# Mutational analysis of a minibinder against a BrnT family toxin

The binder covers a surface of strands, loops and short helical stretches, where acidic side chains lie among exposed aromatic and aliphatic ones. This surface belongs to a BrnT family toxin from Sphaerochaeta, possibly one domain of it.

Target sequence: MYTWDPEKSKKNKKKHGFSFEDIADVFDDPNLLDWADWEHSTLEETRYQCIGRHGIYLVIMIAYTDRNGVIRIISAREASPREKKAYYEYEEKRR

Starting design: MTLDEIADILANAFIAAGASEAEIRRVMVGMMIYFEQLGFQRDLAEEKAKRPLGKEEEHRVRMRLKMKQRPIIKPEIQELFKRTMAKIKEKLN

Co-folded model of the target and the binder:
Amino acid sequence: MYTWDPEKSKKNKKKHGFSFEDIADVFDDPNLLDWADWEHSTLEETRYQCIGRHGIYLVIMIAYTDRNGVIRIISAREASPREKKAYYEYEEKRR
Amino acid sequence: MTLDEIADILANAFIAAGASEAEIRRVMVGMMIYFEQLGFQRDLAEEKAKRPLGKEEEHRVRMRLKMKQRPIIKPEIQELFKRTMAKIKEKLN
């Protein structure tokens, strides 16, 4: 189950060309790379980042939290070239 | 030993090590993340011990474990971290 701020999702679509709903299927990528975001975490809430595919051509970086078994999407953007390289290297090793 | 007594000991140890409040808070966040990861990896290992998992099934298991409504960190450990930070603020003033 996923949740998000509807206003942030709308802003994300305007800025990046996709809403959080459009790219939530990234979490279904078996090659999903995810990690805790130590810099943005607090003692009250752990924040995470992940990189995964949306369709064939898009590699998306998502910032999210996991609270009470619900993934809350905070932001989403196309992965940077460096992030894409890390994802492709990971994907290749899992072949 | 009470949770408050343990928190006091931890606060004194961090201060004796010469760390600032900000440095201690960063370490405590790191420990929180470590305990969360440790619990997740333990649960995943238990699932893998039941049967071999292919890539797609392992992903489904990982997502199921992430979506459970449960604290990975025991509440008393979370409270210990909070009390330790409160005592550090008191002792550094």

The 93-residue minibinder meets the target through its second and third helices. Each candidate is compared with its parent, the best design up to that point. All structures are computational predictions, and all outcomes are calculated at their interfaces rather than measured.

## K55L+M67A

K55L+M67A raises predicted affinity and becomes the parent. In helix 3, binder Lys55 hydrogen-bonds to target Asn31 but brings a positive charge near target Arg94. Leucine rests against that arginine without repulsion, and binder Glu58 gains a salt bridge to it. Binder Ala67 gives up methionine's packing against target Tyr2 and Ile71. Charge relief is a plausible explanation, although neither mutation is tested alone.

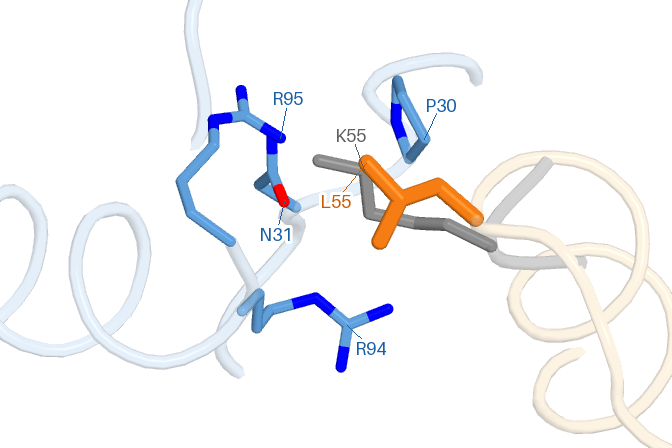
K55L beside target Pro30, Asn31 and Arg94, with the old side chain gray, the new one orange and target residues blue. Here and below, any dashes link polar atoms that lie close in one sampled model; the description keeps to bonds found in a majority of the models.

## R62D

With R62D, predicted affinity is far lower. Binder Arg62 in helix 3 also lies near target Arg94, so an acid might seem suitable, yet no reliable pose emerges. Aspartate may be too short to pair with the arginine, or be repelled by the largely acidic surface.

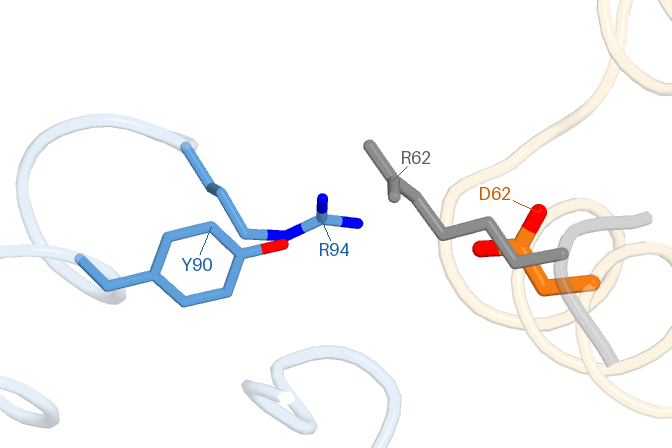
R62D with target Tyr90 and Arg94.

## M28L+I77F

M28L+I77F gives a lower predicted affinity. Binder residue 28 in helix 2 only grazes target Leu43 as either methionine or leucine, while Phe77 in helix 3 loses isoleucine's faint contact with it. These small differences leave the decline largely unexplained.

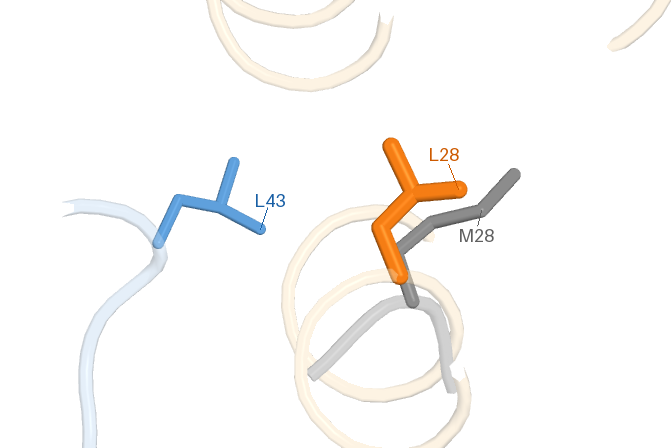
M28L next to target Leu43.

## P71K

Predicted affinity is higher with P71K, which is carried forward. Binder Pro71 in helix 3 has no persistent target contact, and lysine merely brushes target Asn68. Elsewhere, binder Arg25 gains a salt bridge to target Glu44, Arg26 packs against target Trp38, and Glu36 hydrogen-bonds to target Tyr48. Removing proline may let the helix settle better, and the added positive charge may suit the acidic surface.

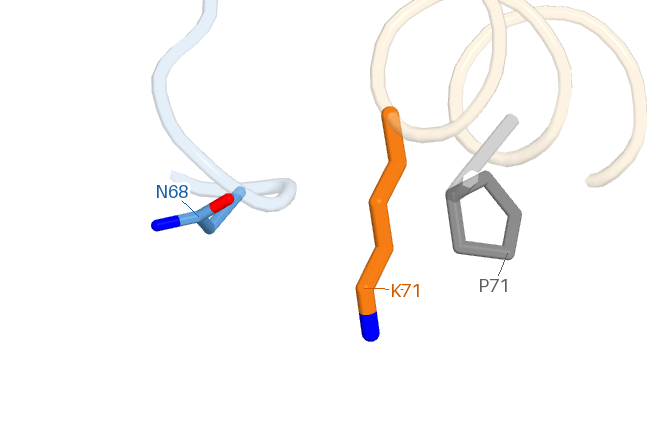
P71K near target Asn68, with the old binder superimposed on the new pose.

## M28F+H59L

For M28F+H59L, predicted affinity drops sharply. Binder Phe28 lies against target Leu43, as methionine does in this parent. The clearer change is in helix 3, where binder His59 hydrogen-bonds to the backbone of target Phe27 and Asp29. Leucine keeps much of the surrounding packing but cannot form these bonds, which probably contributes to the loss.

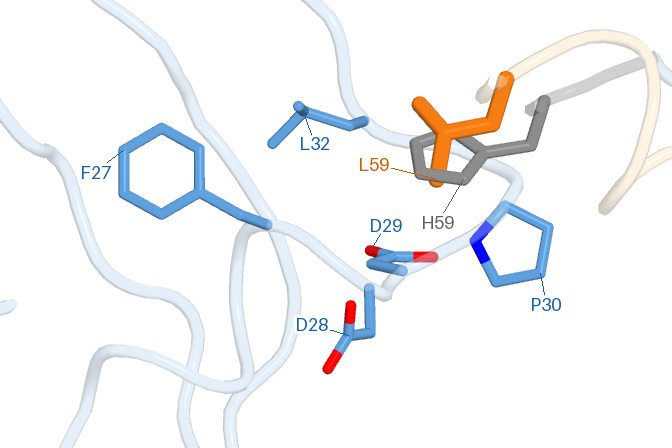
H59L against target Phe27, Asp28, Asp29, Pro30 and Leu32.

## R25S+L55I+K74S

R25S+L55I+K74S has a much lower predicted affinity. Binder Arg25 in helix 2 pairs with the side chain of target Glu44, and Lys74 in helix 3 bonds to its backbone; the short serines do neither. Binder Ile55 still packs against target Arg94 and adds Pro30, so losing hold of Glu44 is the likelier cause.

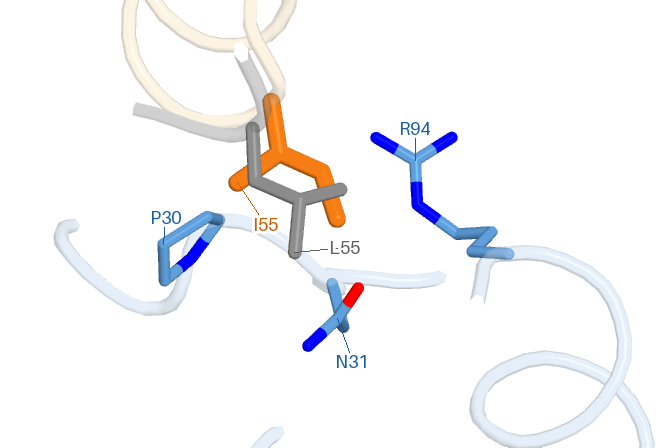
L55I with target Pro30, Asn31 and Arg94.

## H59N

H59N lowers predicted affinity. Binder Asn59 preserves the hydrogen bonds to the backbone of target Phe27 and Asp29, but its packing shrinks to Pro30, leaving Asp28, Asp29 and Leu32. Together with the leucine variant, this suggests that histidine serves both as a hydrogen-bonding group and as a ring that fills the site.

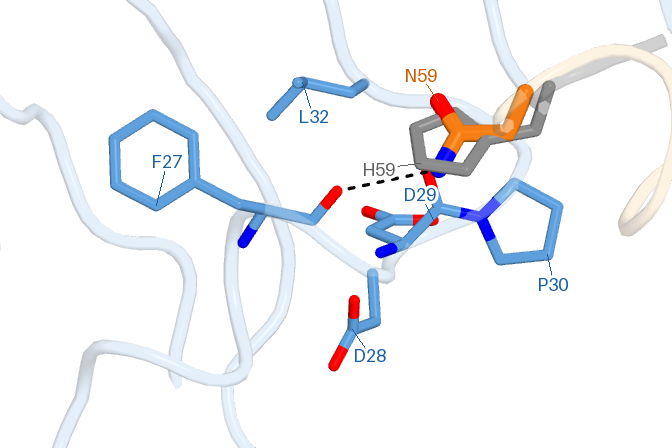
H59N among target Phe27, Asp28, Asp29, Pro30 and Leu32.

## G30A+F81Y

Predicted affinity is essentially unchanged by G30A+F81Y, so the parent stays. In helix 2, binder Ala30 adds a methyl group against target Trp38, which glycine hardly reaches. In helix 3, binder Tyr81 covers target Leu43 as phenylalanine does. Both sites appear to tolerate these small additions.

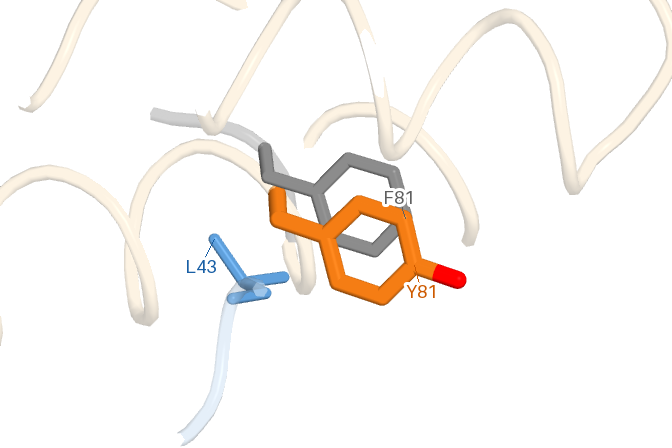
F81Y beside target Leu43.

## R26Q+R70K

R26Q+R70K reduces predicted affinity greatly. In helix 2, binder Gln26 keeps its main-chain bond to target Trp38 but loses arginine's packing there and its bonds to the backbone of Trp38 and Ser41. In helix 3, binder Arg70 forms salt bridges with target Asp34 and Asp66 and hydrogen-bonds to Tyr64, whereas lysine only skims Tyr48 and Asp66. Charge alone seems unable to replace the broad guanidinium group, though either mutation could dominate.

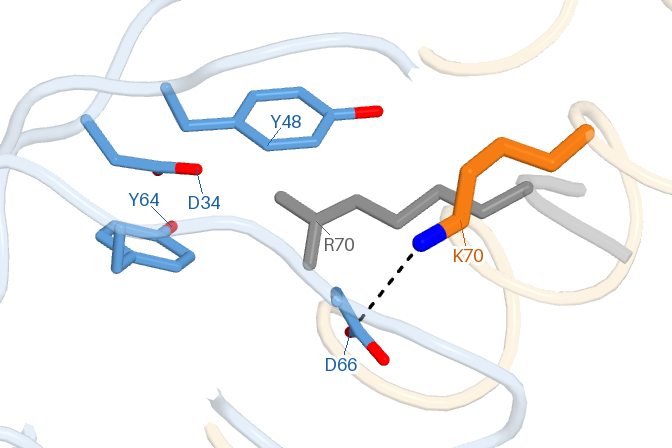
R70K with target Asp34, Tyr48, Tyr64 and Asp66.

## R25M+R26M+R70H

Predicted affinity is far lower for R25M+R26M+R70H, and the binder cannot be placed with confidence. The parent's arginines engage target Glu44, Trp38, Asp34 and Asp66. Methionine lacks their charge and side-chain hydrogen bonding, and histidine is shorter and mostly neutral, so several anchors probably disappear together.

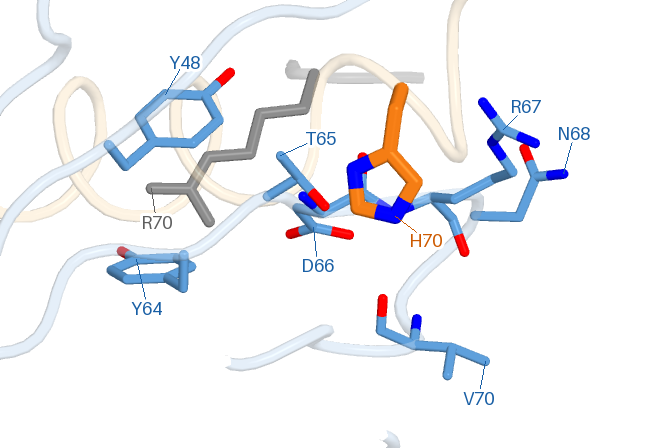
R70H near target Tyr48, Tyr64 and Asp66, with the variant superimposed on the earlier design's pose.

## E56L

E56L leaves predicted affinity about level and is not retained. Binder Leu56 in helix 3 packs against target Pro30, which glutamate only grazes. This extra nonpolar contact apparently adds little.

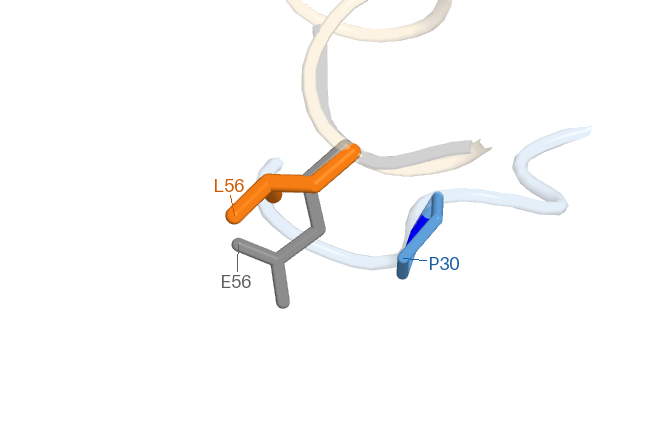
E56L next to target Pro30.

## R25W+K66N

A large fall in predicted affinity follows R25W+K66N. Binder Trp25 trades the salt bridge to target Glu44 for packing against Thr42 and Leu43. In helix 3, the shorter, neutral Asn66 loses lysine's salt bridge and packing with target Asp34. The added aromatic surface does not seem to compensate for the lost charge pairs.

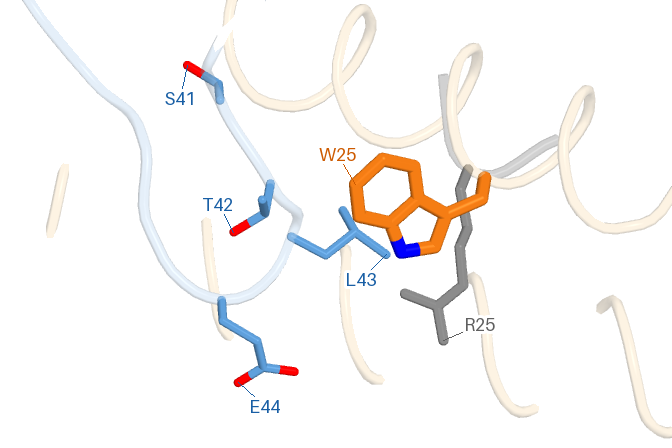
R25W alongside target Ser41, Thr42, Leu43 and Glu44.

## G30Y+G54S+L55R

With G30Y+G54S+L55R, predicted affinity is much lower. The pose shifts, none of the new side chains holds a target contact, and binder Arg26 loses its grip on target Trp38 and Ser41. Binder Tyr30 may be too bulky beside Trp38, Arg55 may be repelled by target Arg94, and Ser54 may restrict a binder loop. These possibilities cannot be separated.

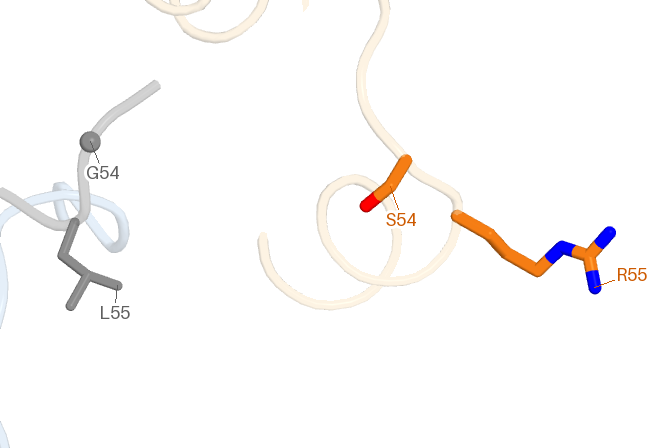
L55R and G54S, with the old binder superimposed on the new pose and no target residue close enough to draw.

## M32P+E58Y

M32P+E58Y sends predicted affinity far below the parent's and yields no dependable pose. Binder Met32 lies lightly against target Thr42, Leu43 and Thr46, and proline here probably disrupts helix 2. In helix 3, neutral Tyr58 cannot reproduce glutamate's salt bridge to target Arg94.

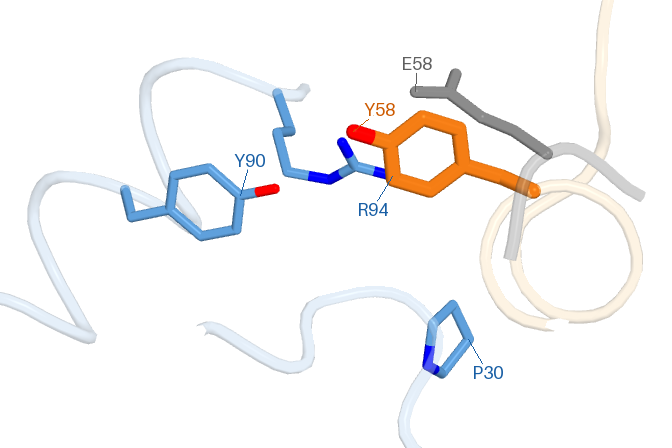
E58Y near target Pro30, Tyr90 and Arg94, with the variant superimposed on the earlier design's pose.

## M32I+G39Y+E90R

M32I+G39Y+E90R shows a higher predicted affinity and becomes the parent. Binder Ile32 only brushes target Leu43 and Thr46, and binder positions 39 and 90 have no lasting target contact before or after. New packing appears instead between binder Arg70 and target Tyr64, and between binder Lys71 and target Asn68. A steadier helix 2 or a more positive net charge could be responsible, but no single mutation can be credited.

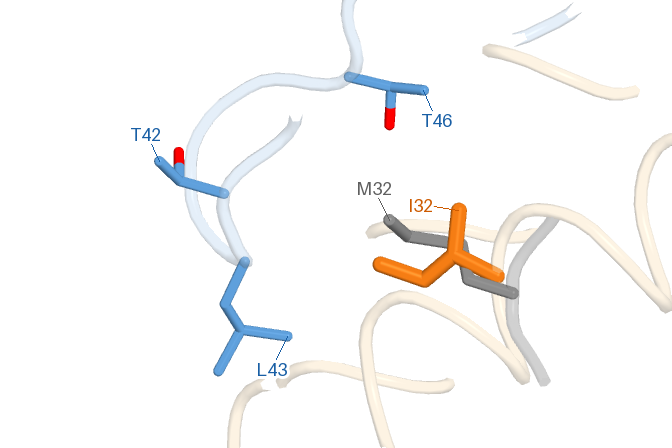
M32I with target Thr42, Leu43 and Thr46.

## R25K+E58R+K74P

Under R25K+E58R+K74P, predicted affinity declines steeply. Binder Lys25 fails to keep the salt bridge to target Glu44, Pro74 loses the bond to that residue's backbone, and Arg58 reverses the charge that pairs with target Arg94. Proline may also distort helix 3, where binder Arg70 loses its salt bridge to target Asp34 while Arg62 gains one.

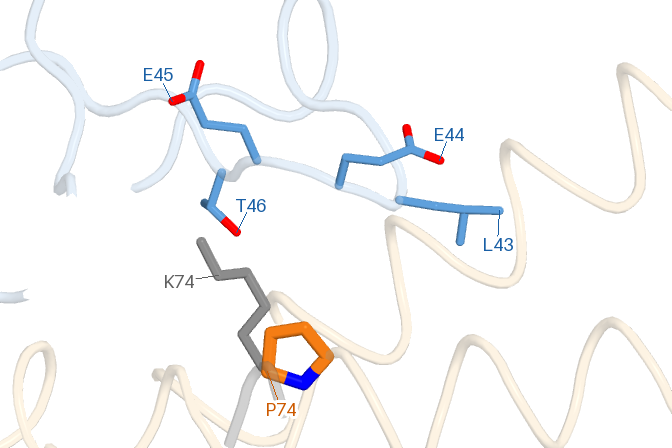
K74P near target Leu43, Glu44, Glu45 and Thr46.

## E79D

E79D makes no appreciable difference to predicted affinity and is not kept. Binder position 79 in helix 3 has no stable target contact with either acid, so shortening the side chain plausibly matters little.

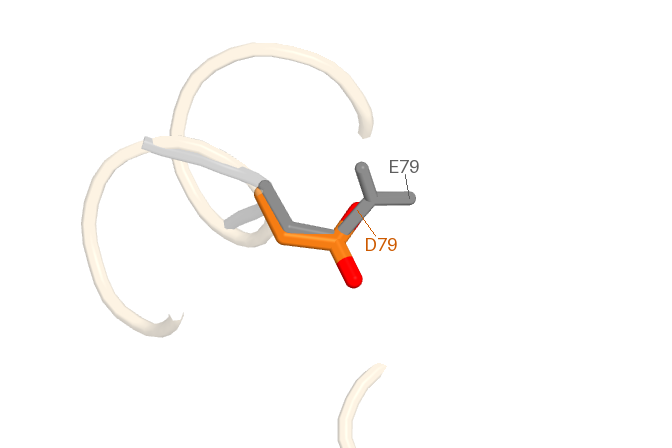
E79D, with no target residue close enough to draw.

## The resulting design

The best design carries M32I+G39Y+K55L+M67A+P71K+E90R. Its interface is confidently modelled, and its predicted affinity is far higher than that of the starting design.

Final sequence: MTLDEIADILANAFIAAGASEAEIRRVMVGMIIYFEQLYFQRDLAEEKAKRPLGLEEEHRVRMRLKAKQRKIIKPEIQELFKRTMAKIKRKLN

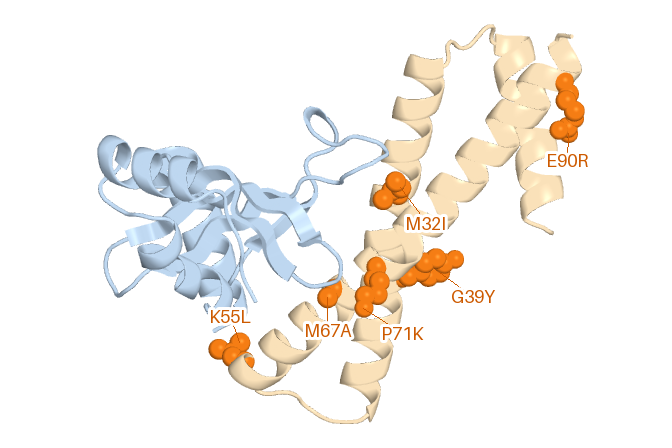
The final complex, with the target pale blue, the binder pale orange and side chains that differ from the start as orange spheres.

## What the target asks of a binder

The predictions favor long, basic side chains facing the target's acids: binder Arg25 and Lys74 at Glu44, Lys66 at Asp34, and Arg70 between Asp34 and Asp66. Binder Arg26 adds packing and backbone hydrogen bonds at target Trp38. Candidates that replace these residues all have much lower predicted affinity, though each carries several mutations.

Single mutations give firmer evidence. Binder position 59 prefers histidine, which combines backbone hydrogen bonds with packing along target Asp28 to Pro30 and Leu32. Position 71 prefers lysine to proline, and position 62 prefers arginine to aspartate. Opposite target Arg94, the models favor neutral Leu55 with acidic Glu58.

Binder Val29, Ile33 and Phe81 supply nonpolar cover for target Trp38 and Leu43, while extra packing at positions 30 and 56 brings no clear predicted gain. The predictions argue against introducing helical prolines, placing bulk at position 30, and trading salt bridges or hydrogen bonds for hydrophobic surface.